Side-chain edits in a nanobody designed against a cupin domain-containing protein

The target is a cupin domain-containing protein from Pseudomonadaceae, and the sequence used here may be a single domain of it. The binder is a 125-residue nanobody (VHH), numbered sequentially along its chain rather than by an antibody scheme.

Target sequence: MITYSSANKDDELVYIGSPESLGATTLSETEIKLYARLDLGGGEAPLTTGLFEVTKGRFRFTYPFSELATLIEGEIEITDESGNSVTYEGGDGRSWFIRKGATVIWDVKSEKARKSFFSATTDI

Starting nanobody: QVQLQESGGGLVQAGGSLRLSCAASGRTSYLTNMGWFRQAPGKEREFVAAIDLKSGSTKYVDSVKGRFTISRDNSKNTVYLEMNSLKPEDTAVYYCGAGPSIFGFSTKEVSFLYWGQGTQVTVSS

A model of the two together, with the target as the first chain:
């Protein structure tokens, strides 16, 4: 059993690249760095879970997987293709679900933001 | 956090064979892909071959299909490139690359975060 909570805000993560490493597009001038800890999956695995962290900036991402995630720390705004935006803050208890194929804009307002996540590559 | 060391390069006659090795050390448990790129003088670095460490799936550039084989030994954190039927056009510095991927099996250079120093392969005609 693996627990994800606010206690994970200080867990050690590993640098995994930039938004372009995931097939996303950086929209801000500031360099965006990505970090993760994979507790299950990665690569061609159908199911992945772990921690993900991103530094301040904006990027566009079309999801190649479906994701359920909860923000542990920081502040982000996620905007969907319809222009609907939601702002999430670490510890507010809210999660998002984004379907495979959806395009969103992430706007990381804090110096960094960290989430726990579960993703699946299966069509749903 | 990850170090990559290539070995096995050298000079070989056209039609000959070489085996390249790339050993990963350091924080290797999160790596999901490893592969080979090459750069000939005056050219851009190009993809050669890669392997997904989770599934064992492989991908190759068309010009090496049937001649080159990538394989892995996960217990040693090492990948190999068996190069057969070598041609003068294969002459290049061969670089081992490795990286994590949260999703999928990418052969794009940006998906490989760690690089070795390169090993020279020279194929004489």
């Amino acid at each position: 059993m693996i627990t994800y909570s606010s206690a994970n805000k200080d867990d050690e993560l590993v640098y995994i690249g930039s938004p372009e490493s995931l097939g996303a597009t950086t929209l801000s001038e500031t360099e965006i760095k990505l970090y993760a800890r994979l507790d299950l999956g990665g690569g061609e695995a159908p199911l992945t879970t772990g921690l993900f962290e991103v530094t301040k900036g904006r990027f566009r991402f079309t999801y190649p997987f479906s994701e359920l995630a909860t923000l542990i720390e920081g502040e982000i705004e996620i905007t969907d293709e319809s222009g609907n935006s939601v702002t999430y803050e670490g510890g507010d208890g809210r999660s998002w679900f984004i379907r495979k194929g959806a395009t969103v804009i992430w706007d990381v307002k804090s110096e960094k933001a960290r989430k726990s996540f579960f993703s699946a590559t299966t069509d749903i | 956090q990850v170090q990559l060391q290539e070995s096995g390069g050298g000079l070989v006659q056209a039609g000959g064979s070489l085996r390249l090795s790339c050993a990963a050390s350091g924080r290797t448990s999160y790596l999901t892909n490893m592969g080979w790129f090459r750069q000939a003088p005056g050219k851009e670095r190009e993809f050669v071959a890669a392997i997904d460490l989770k599934s064992g799936s492989t991908k190759y550039v068309d010009s090496v299909k049937g001649r080159f084989t990538i394989s892995r030994d996960n217990s040693k954190n090492t990948v190999y490139l068996e190069m057969n039927s070598l041609k003068p056009e294969d002459t290049a510095v061969y670089y081992c690359g490795a990286g994590p991927s949260i999703f999928g099996f990418s052969t794009k250079e940006v998906s490989f975060l760690y690089w070795g120093q390169g090993t020279q392969v020279t194929v004489s005609s």

The site on the target includes a largely hydrophobic strand surface (V14, Y15, I16, A36, L38, F52 and F117), with helical S21 and L22 nearby. It also takes in the G42–G43–E44 loop and a patch formed by P64, F65, S119 and T121. All structures and effects on binding described here are computed, not measured. Each mutant is built on the running best, initially the starting nanobody, and compared with it.

S101N+F103Y+K108R, all in CDR3, is predicted to be beneficial. N101 keeps the serine's backbone hydrogen bond to target G43, and Y103 lies against target P64, F65 and T121 as the phenylalanine did. R108 grazes target E20, whereas the lysine had no stable partner. These small differences do not explain the gain, and no single edit can be credited. All three are carried forward.

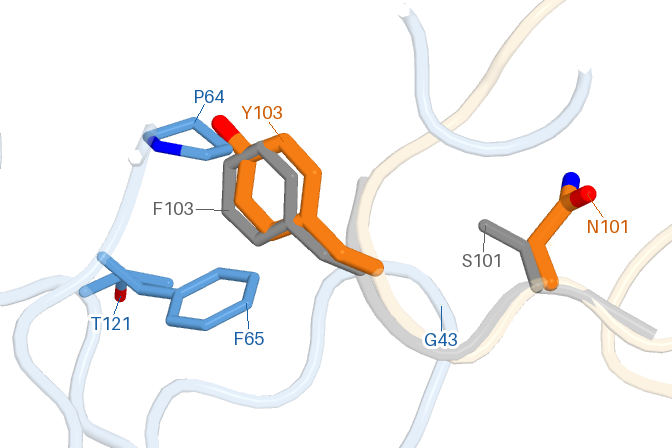
F103Y and S101N near target G43, P64, F65 and T121, with old side chains in gray, new ones in orange and target residues in blue. The close-ups each come from a single predicted structure, whose polar contacts are dashed; some don't hold up in repeat predictions, and the text doesn't count them.

R108I is predicted to be beneficial. The arginine's marginal contact with target E20 gives way to isoleucine resting against target L22, a nonpolar pairing that plausibly accounts for part of the gain. Elsewhere, binder I102 gains contact with A36 and a backbone hydrogen bond to G43, and binder Y103 forms a hydrogen bond to S119. In CDR1, Y30 loses target R37 and T32 leaves the glycine loop. The edit is retained.

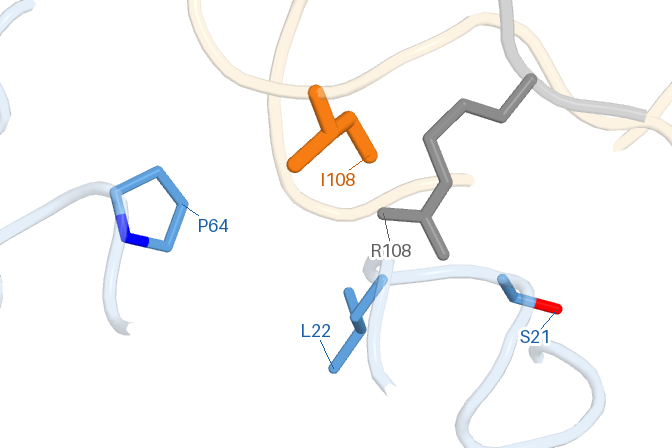
R108I beside target S21, L22 and P64, with the old binder laid onto the new pose.

For P100F+N101Y+Y103L, the prediction is strongly deleterious. The mutant cannot be placed reliably on the target, so its contacts are unknown. It gives up the proline that lay against target V14 and I16, and the tyrosine that met F65 and hydrogen-bonded to S119. Adjacent aromatic rings at 100 and 101 may also crowd the loop, but these effects cannot be separated.

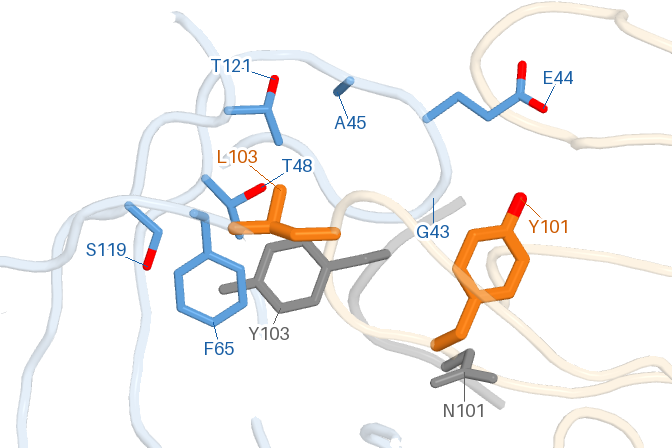
Y103L and N101Y, shown with target residues including G43, E44, F65 and S119.

Y30I, in CDR1, is predicted to be deleterious. The tyrosine rests on target V14, while the isoleucine also reaches I16, A36, R37 and L38. However, the pose shifts: binder I102 loses A36 and F52, and binder Y103 loses its hydrogen bond to S119. The wider CDR1 contact appears not to compensate for a less well seated CDR3.

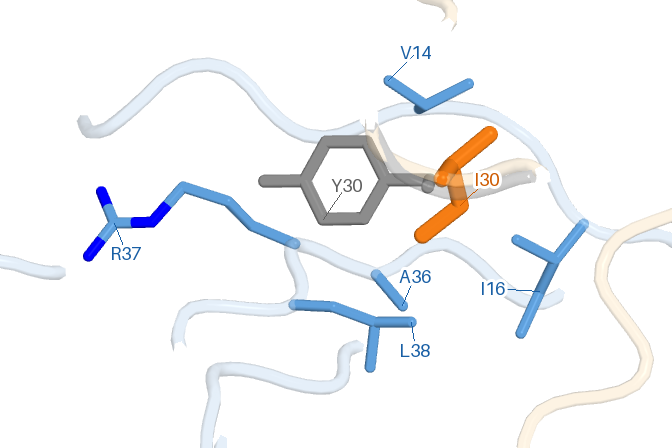
Y30I with target V14, I16, A36, R37 and L38, the old binder overlaid on the new pose.

The combination N101M+Y103H+S111D is predicted to be deleterious. M101 makes a backbone hydrogen bond to target G43, and D111 turns a slight contact with S21 into a hydrogen bond. H103 meets F65 and T121 but lacks the tyrosine's bond to S119. Binder I102 also loses L38, and binder F105 and S106 lose their backbone bonds to E44. The losses may outweigh the gains, though no one edit can be blamed.

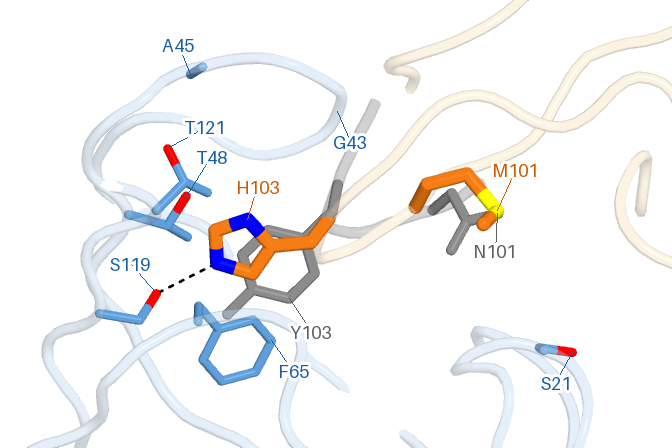
Y103H and N101M among target residues including S21, G43, F65, S119 and T121.

N33T, in CDR1, is predicted to be strongly beneficial. The asparagine has no persistent target contact, and the threonine only brushes G43. The larger changes are indirect: binder D52 gains contact with target E44 and a hydrogen bond to its backbone, and binder N101 regains its backbone bond to G43. Threonine may therefore help position the neighboring binder loops against this target loop. This mutant becomes the running best.

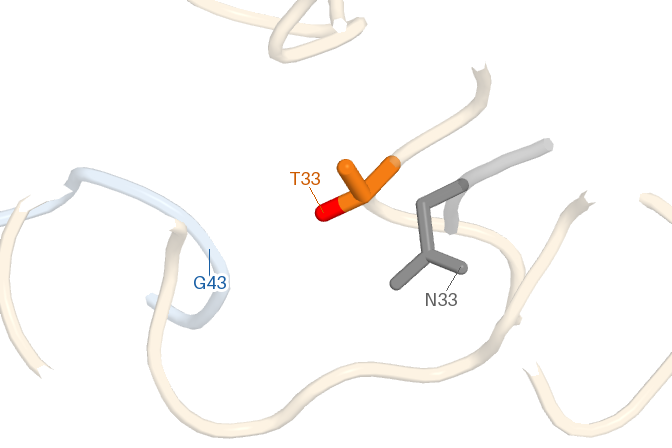
N33T next to target G43.

The predicted effect of S55P, in CDR2, is strongly deleterious. Serine and proline both make only glancing contact with target E44, but binder N101 loses its bond to G43 and binder F105 no longer lies against E44. Proline restricts the backbone and lacks an amide hydrogen, so it may distort CDR2 and unsettle the adjacent CDR3.

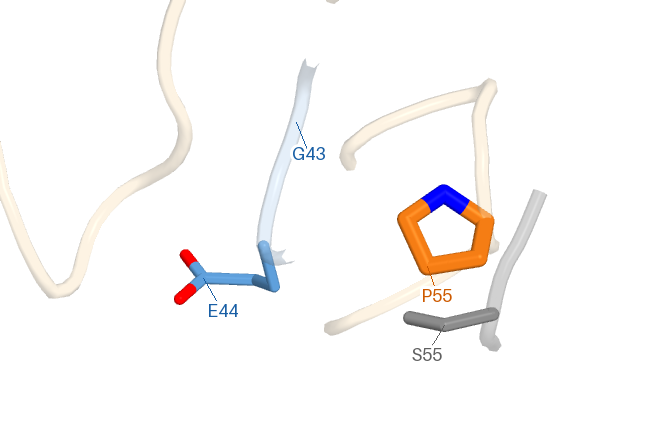
S55P alongside target G43 and E44.

P100M is predicted to be deleterious. The proline contacts target I16, and the methionine extends further to A36 and L38. Binder I102 already covers those residues, so the extra reach may add little, while the loss of the proline ring probably leaves CDR3 more flexible.

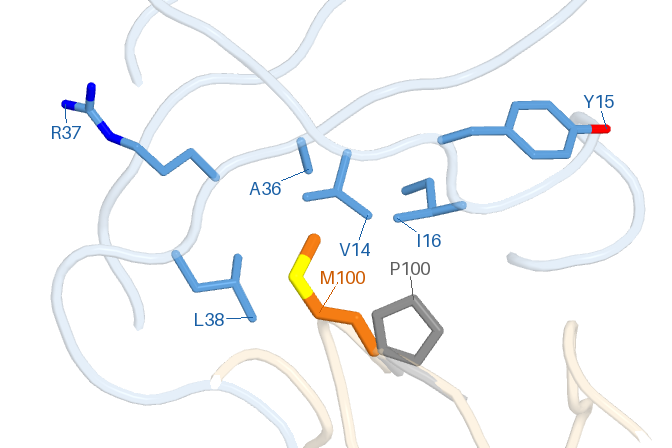
P100M against target V14, Y15, I16, A36, R37 and L38.

Y114E, at the end of CDR3, is predicted to be strongly deleterious. The tyrosine only skims target Y15, and the glutamate has no lasting target contact. So small a loss does not explain the size of the effect. The aromatic ring may help support the nanobody's own loop.

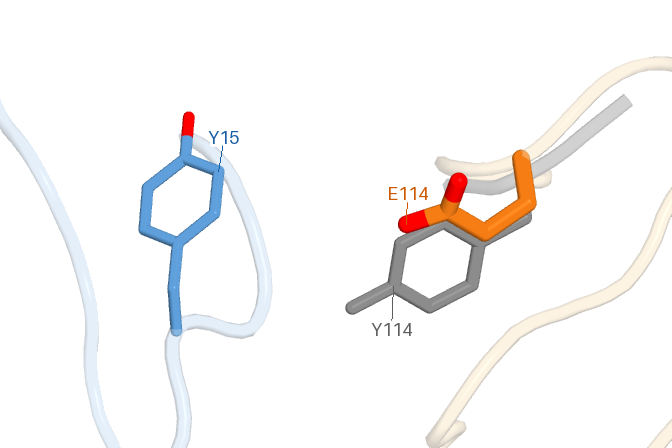
Y114E near target Y15.

For P100Y, the predicted outcome is strongly deleterious. Beyond the proline's contact with target I16, the tyrosine reaches A36 and L38 and hydrogen-bonds to the L38 backbone. Meanwhile, binder F105 loses contact with target E44, and binder D52 sits close to the like charge of that glutamate. Together with the methionine result, this suggests that a compact, rigid residue matters more here than added contact.

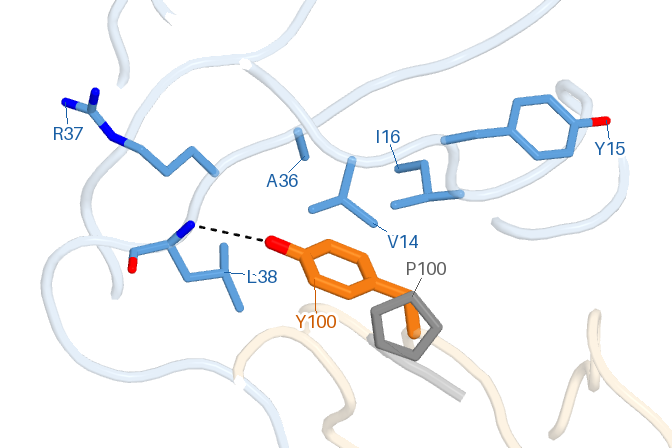
P100Y against target V14, Y15, I16, A36, R37 and L38.

T32L+D52Y+Y103S, which spans all three CDRs, is predicted to be strongly deleterious. No dependable binding pose emerges. In the running best, T32 lies against target G42, D52 hydrogen-bonds to the E44 backbone, and Y103 engages F65 and S119. The edits add bulk beside the glycine loop and remove the ring at 103, and either change could contribute.

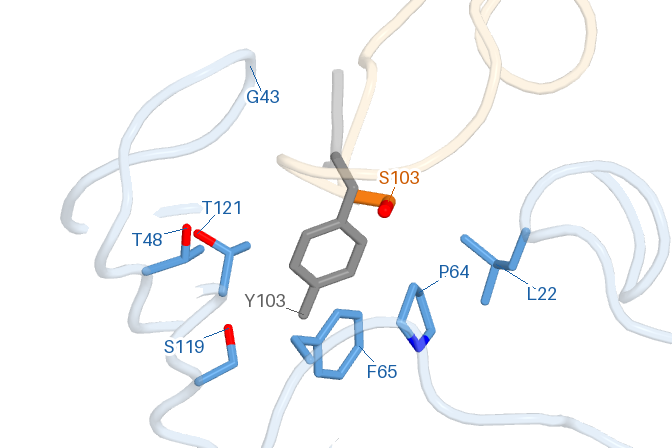
Y103S with surrounding target residues including P64, F65, S119 and T121.

A strongly deleterious effect is predicted for D52Y+I102V+Y103F. Here too the placement on the target is uncertain. Valine shortens the side chain that spans target I16, A36, L38 and F52, and phenylalanine lacks the hydroxyl that bonds to S119. D52Y is shared with the previous mutant, which makes it suspect, but it is never tested alone.

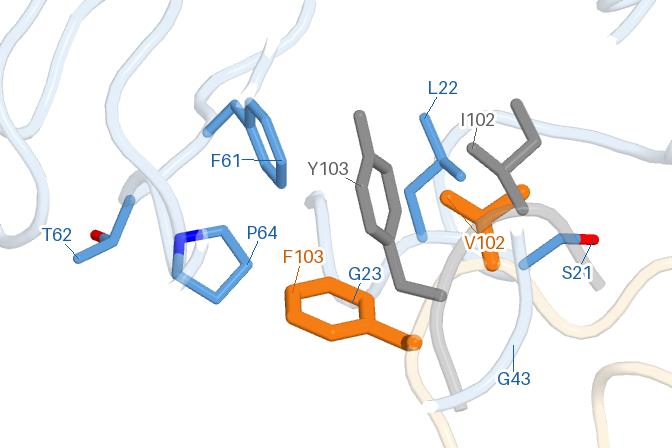
I102V and Y103F, shown with target residues including S21, L22, G43 and P64.

L113F, in CDR3, is predicted to be strongly deleterious. The leucine fits against target Y15 and I16, whereas the phenylalanine keeps only a slight contact with Y15. Both side chains are hydrophobic, so shape is the likely cause, with the flat, rigid ring unable to settle where the branched chain does.

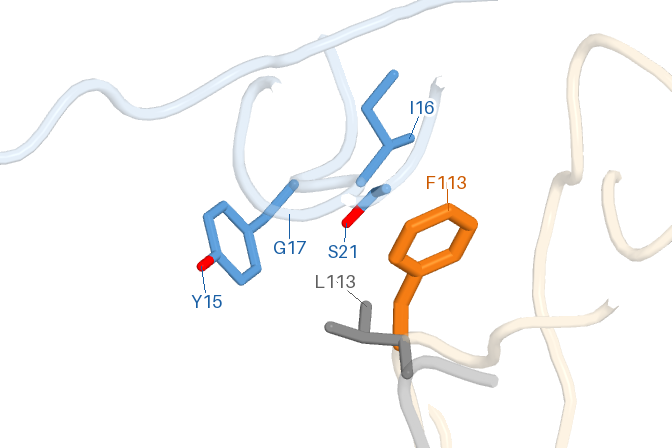
L113F beside target Y15, I16, G17 and S21.

T33V is predicted to be deleterious. Valine loses the threonine's light touch on target G43. The hydrogen bonds from binder D52 to the E44 backbone and from binder N101 to G43, both gained with N33T, also disappear. Valine has nearly the same shape as threonine, which points to a role for the hydroxyl. The earlier asparagine suggests that polarity alone is not enough.

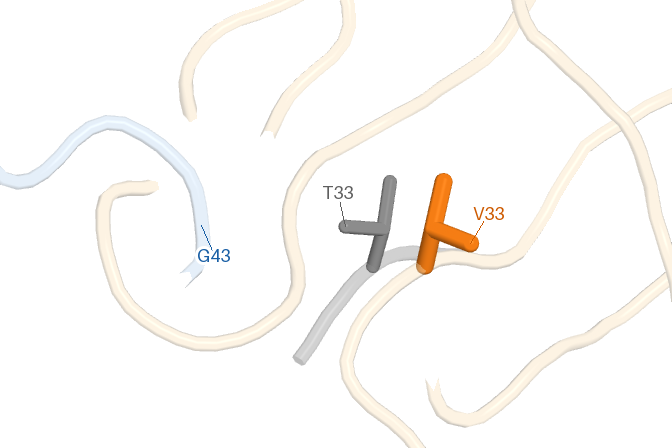
T33V next to target G43.

I102L is predicted to be neutral. Leucine preserves the contacts with target I16, A36, L38 and F52 and the backbone bond to G43, and it adds L22. This hydrophobic surface seems to accept either branching pattern. The running best keeps isoleucine.

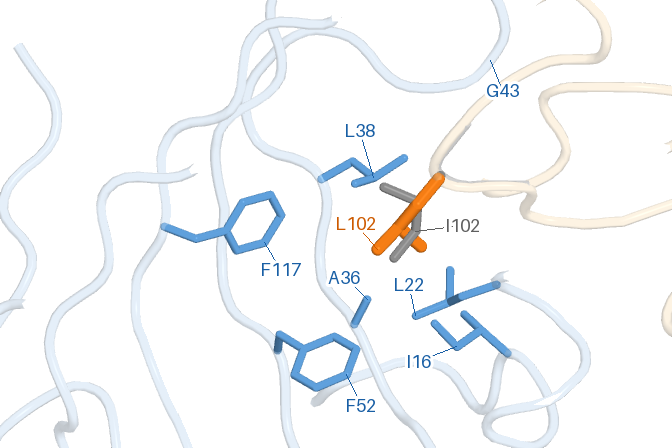
I102L among target I16, L22, A36, L38, G43, F52 and F117.

The prediction for Y114P is strongly deleterious. The tyrosine makes only a marginal contact with target Y15, yet the proline mutant yields no trustworthy pose. Since glutamate is also poorly tolerated here, the tyrosine may serve mainly to maintain the structure of CDR3, although the target contacts cannot establish this.

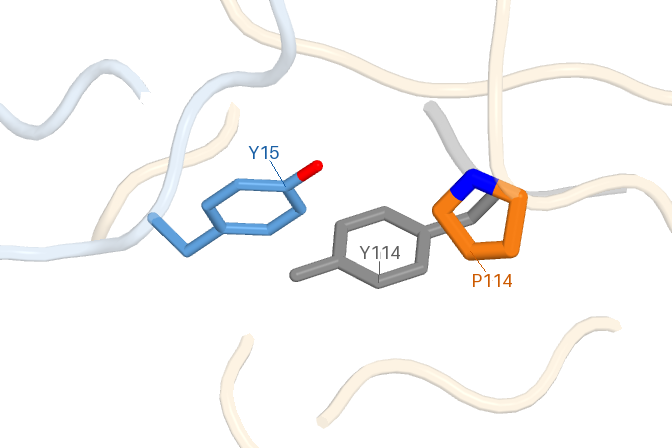
Y114P near target Y15, with the mutant laid onto the earlier design's pose.

The best design overall carries N33T+S101N+F103Y+K108I relative to the start, with position 108 reached by way of arginine. It is predicted to bind much better than the starting nanobody, and its interface is modelled with confidence.

Final nanobody: QVQLQESGGGLVQAGGSLRLSCAASGRTSYLTTMGWFRQAPGKEREFVAAIDLKSGSTKYVDSVKGRFTISRDNSKNTVYLEMNSLKPEDTAVYYCGAGPNIYGFSTIEVSFLYWGQGTQVTVSS

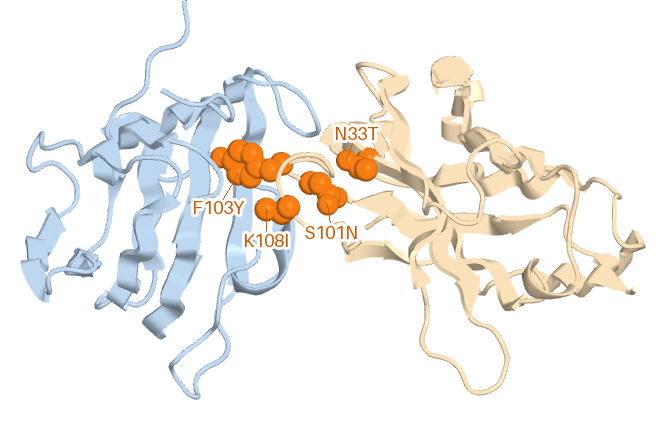
The final complex, with the target in pale blue, the binder in pale orange and the side chains that differ from the start as orange spheres.

Against this target, the predictions favor branched aliphatic side chains on the hydrophobic surface: isoleucine or leucine at binder position 102 for target I16, A36, L38 and F52, isoleucine at 108 for L22 and P64, and leucine at 113 for Y15 and I16. Binder Y103 suits target F65 and S119, although it is never edited alone. At the edge, binder Y30 rests on target V14 and binder R27 forms a salt bridge with E12.

The target's G43–E44 loop is held largely by hydrogen bonds, from the binder backbone at N101, I102, G104, F105 and S106 and from binder D52. The predictions also favor keeping T33, S55, P100 and Y114, which contact the target only modestly but appear to shape the binder's loops. They disfavor larger residues at 100, phenylalanine at 113, valine at 33, proline at 55 or 114, and glutamate at 114. Extra contact, as with isoleucine at 30, is best avoided when it comes at the expense of the existing CDR3 fit.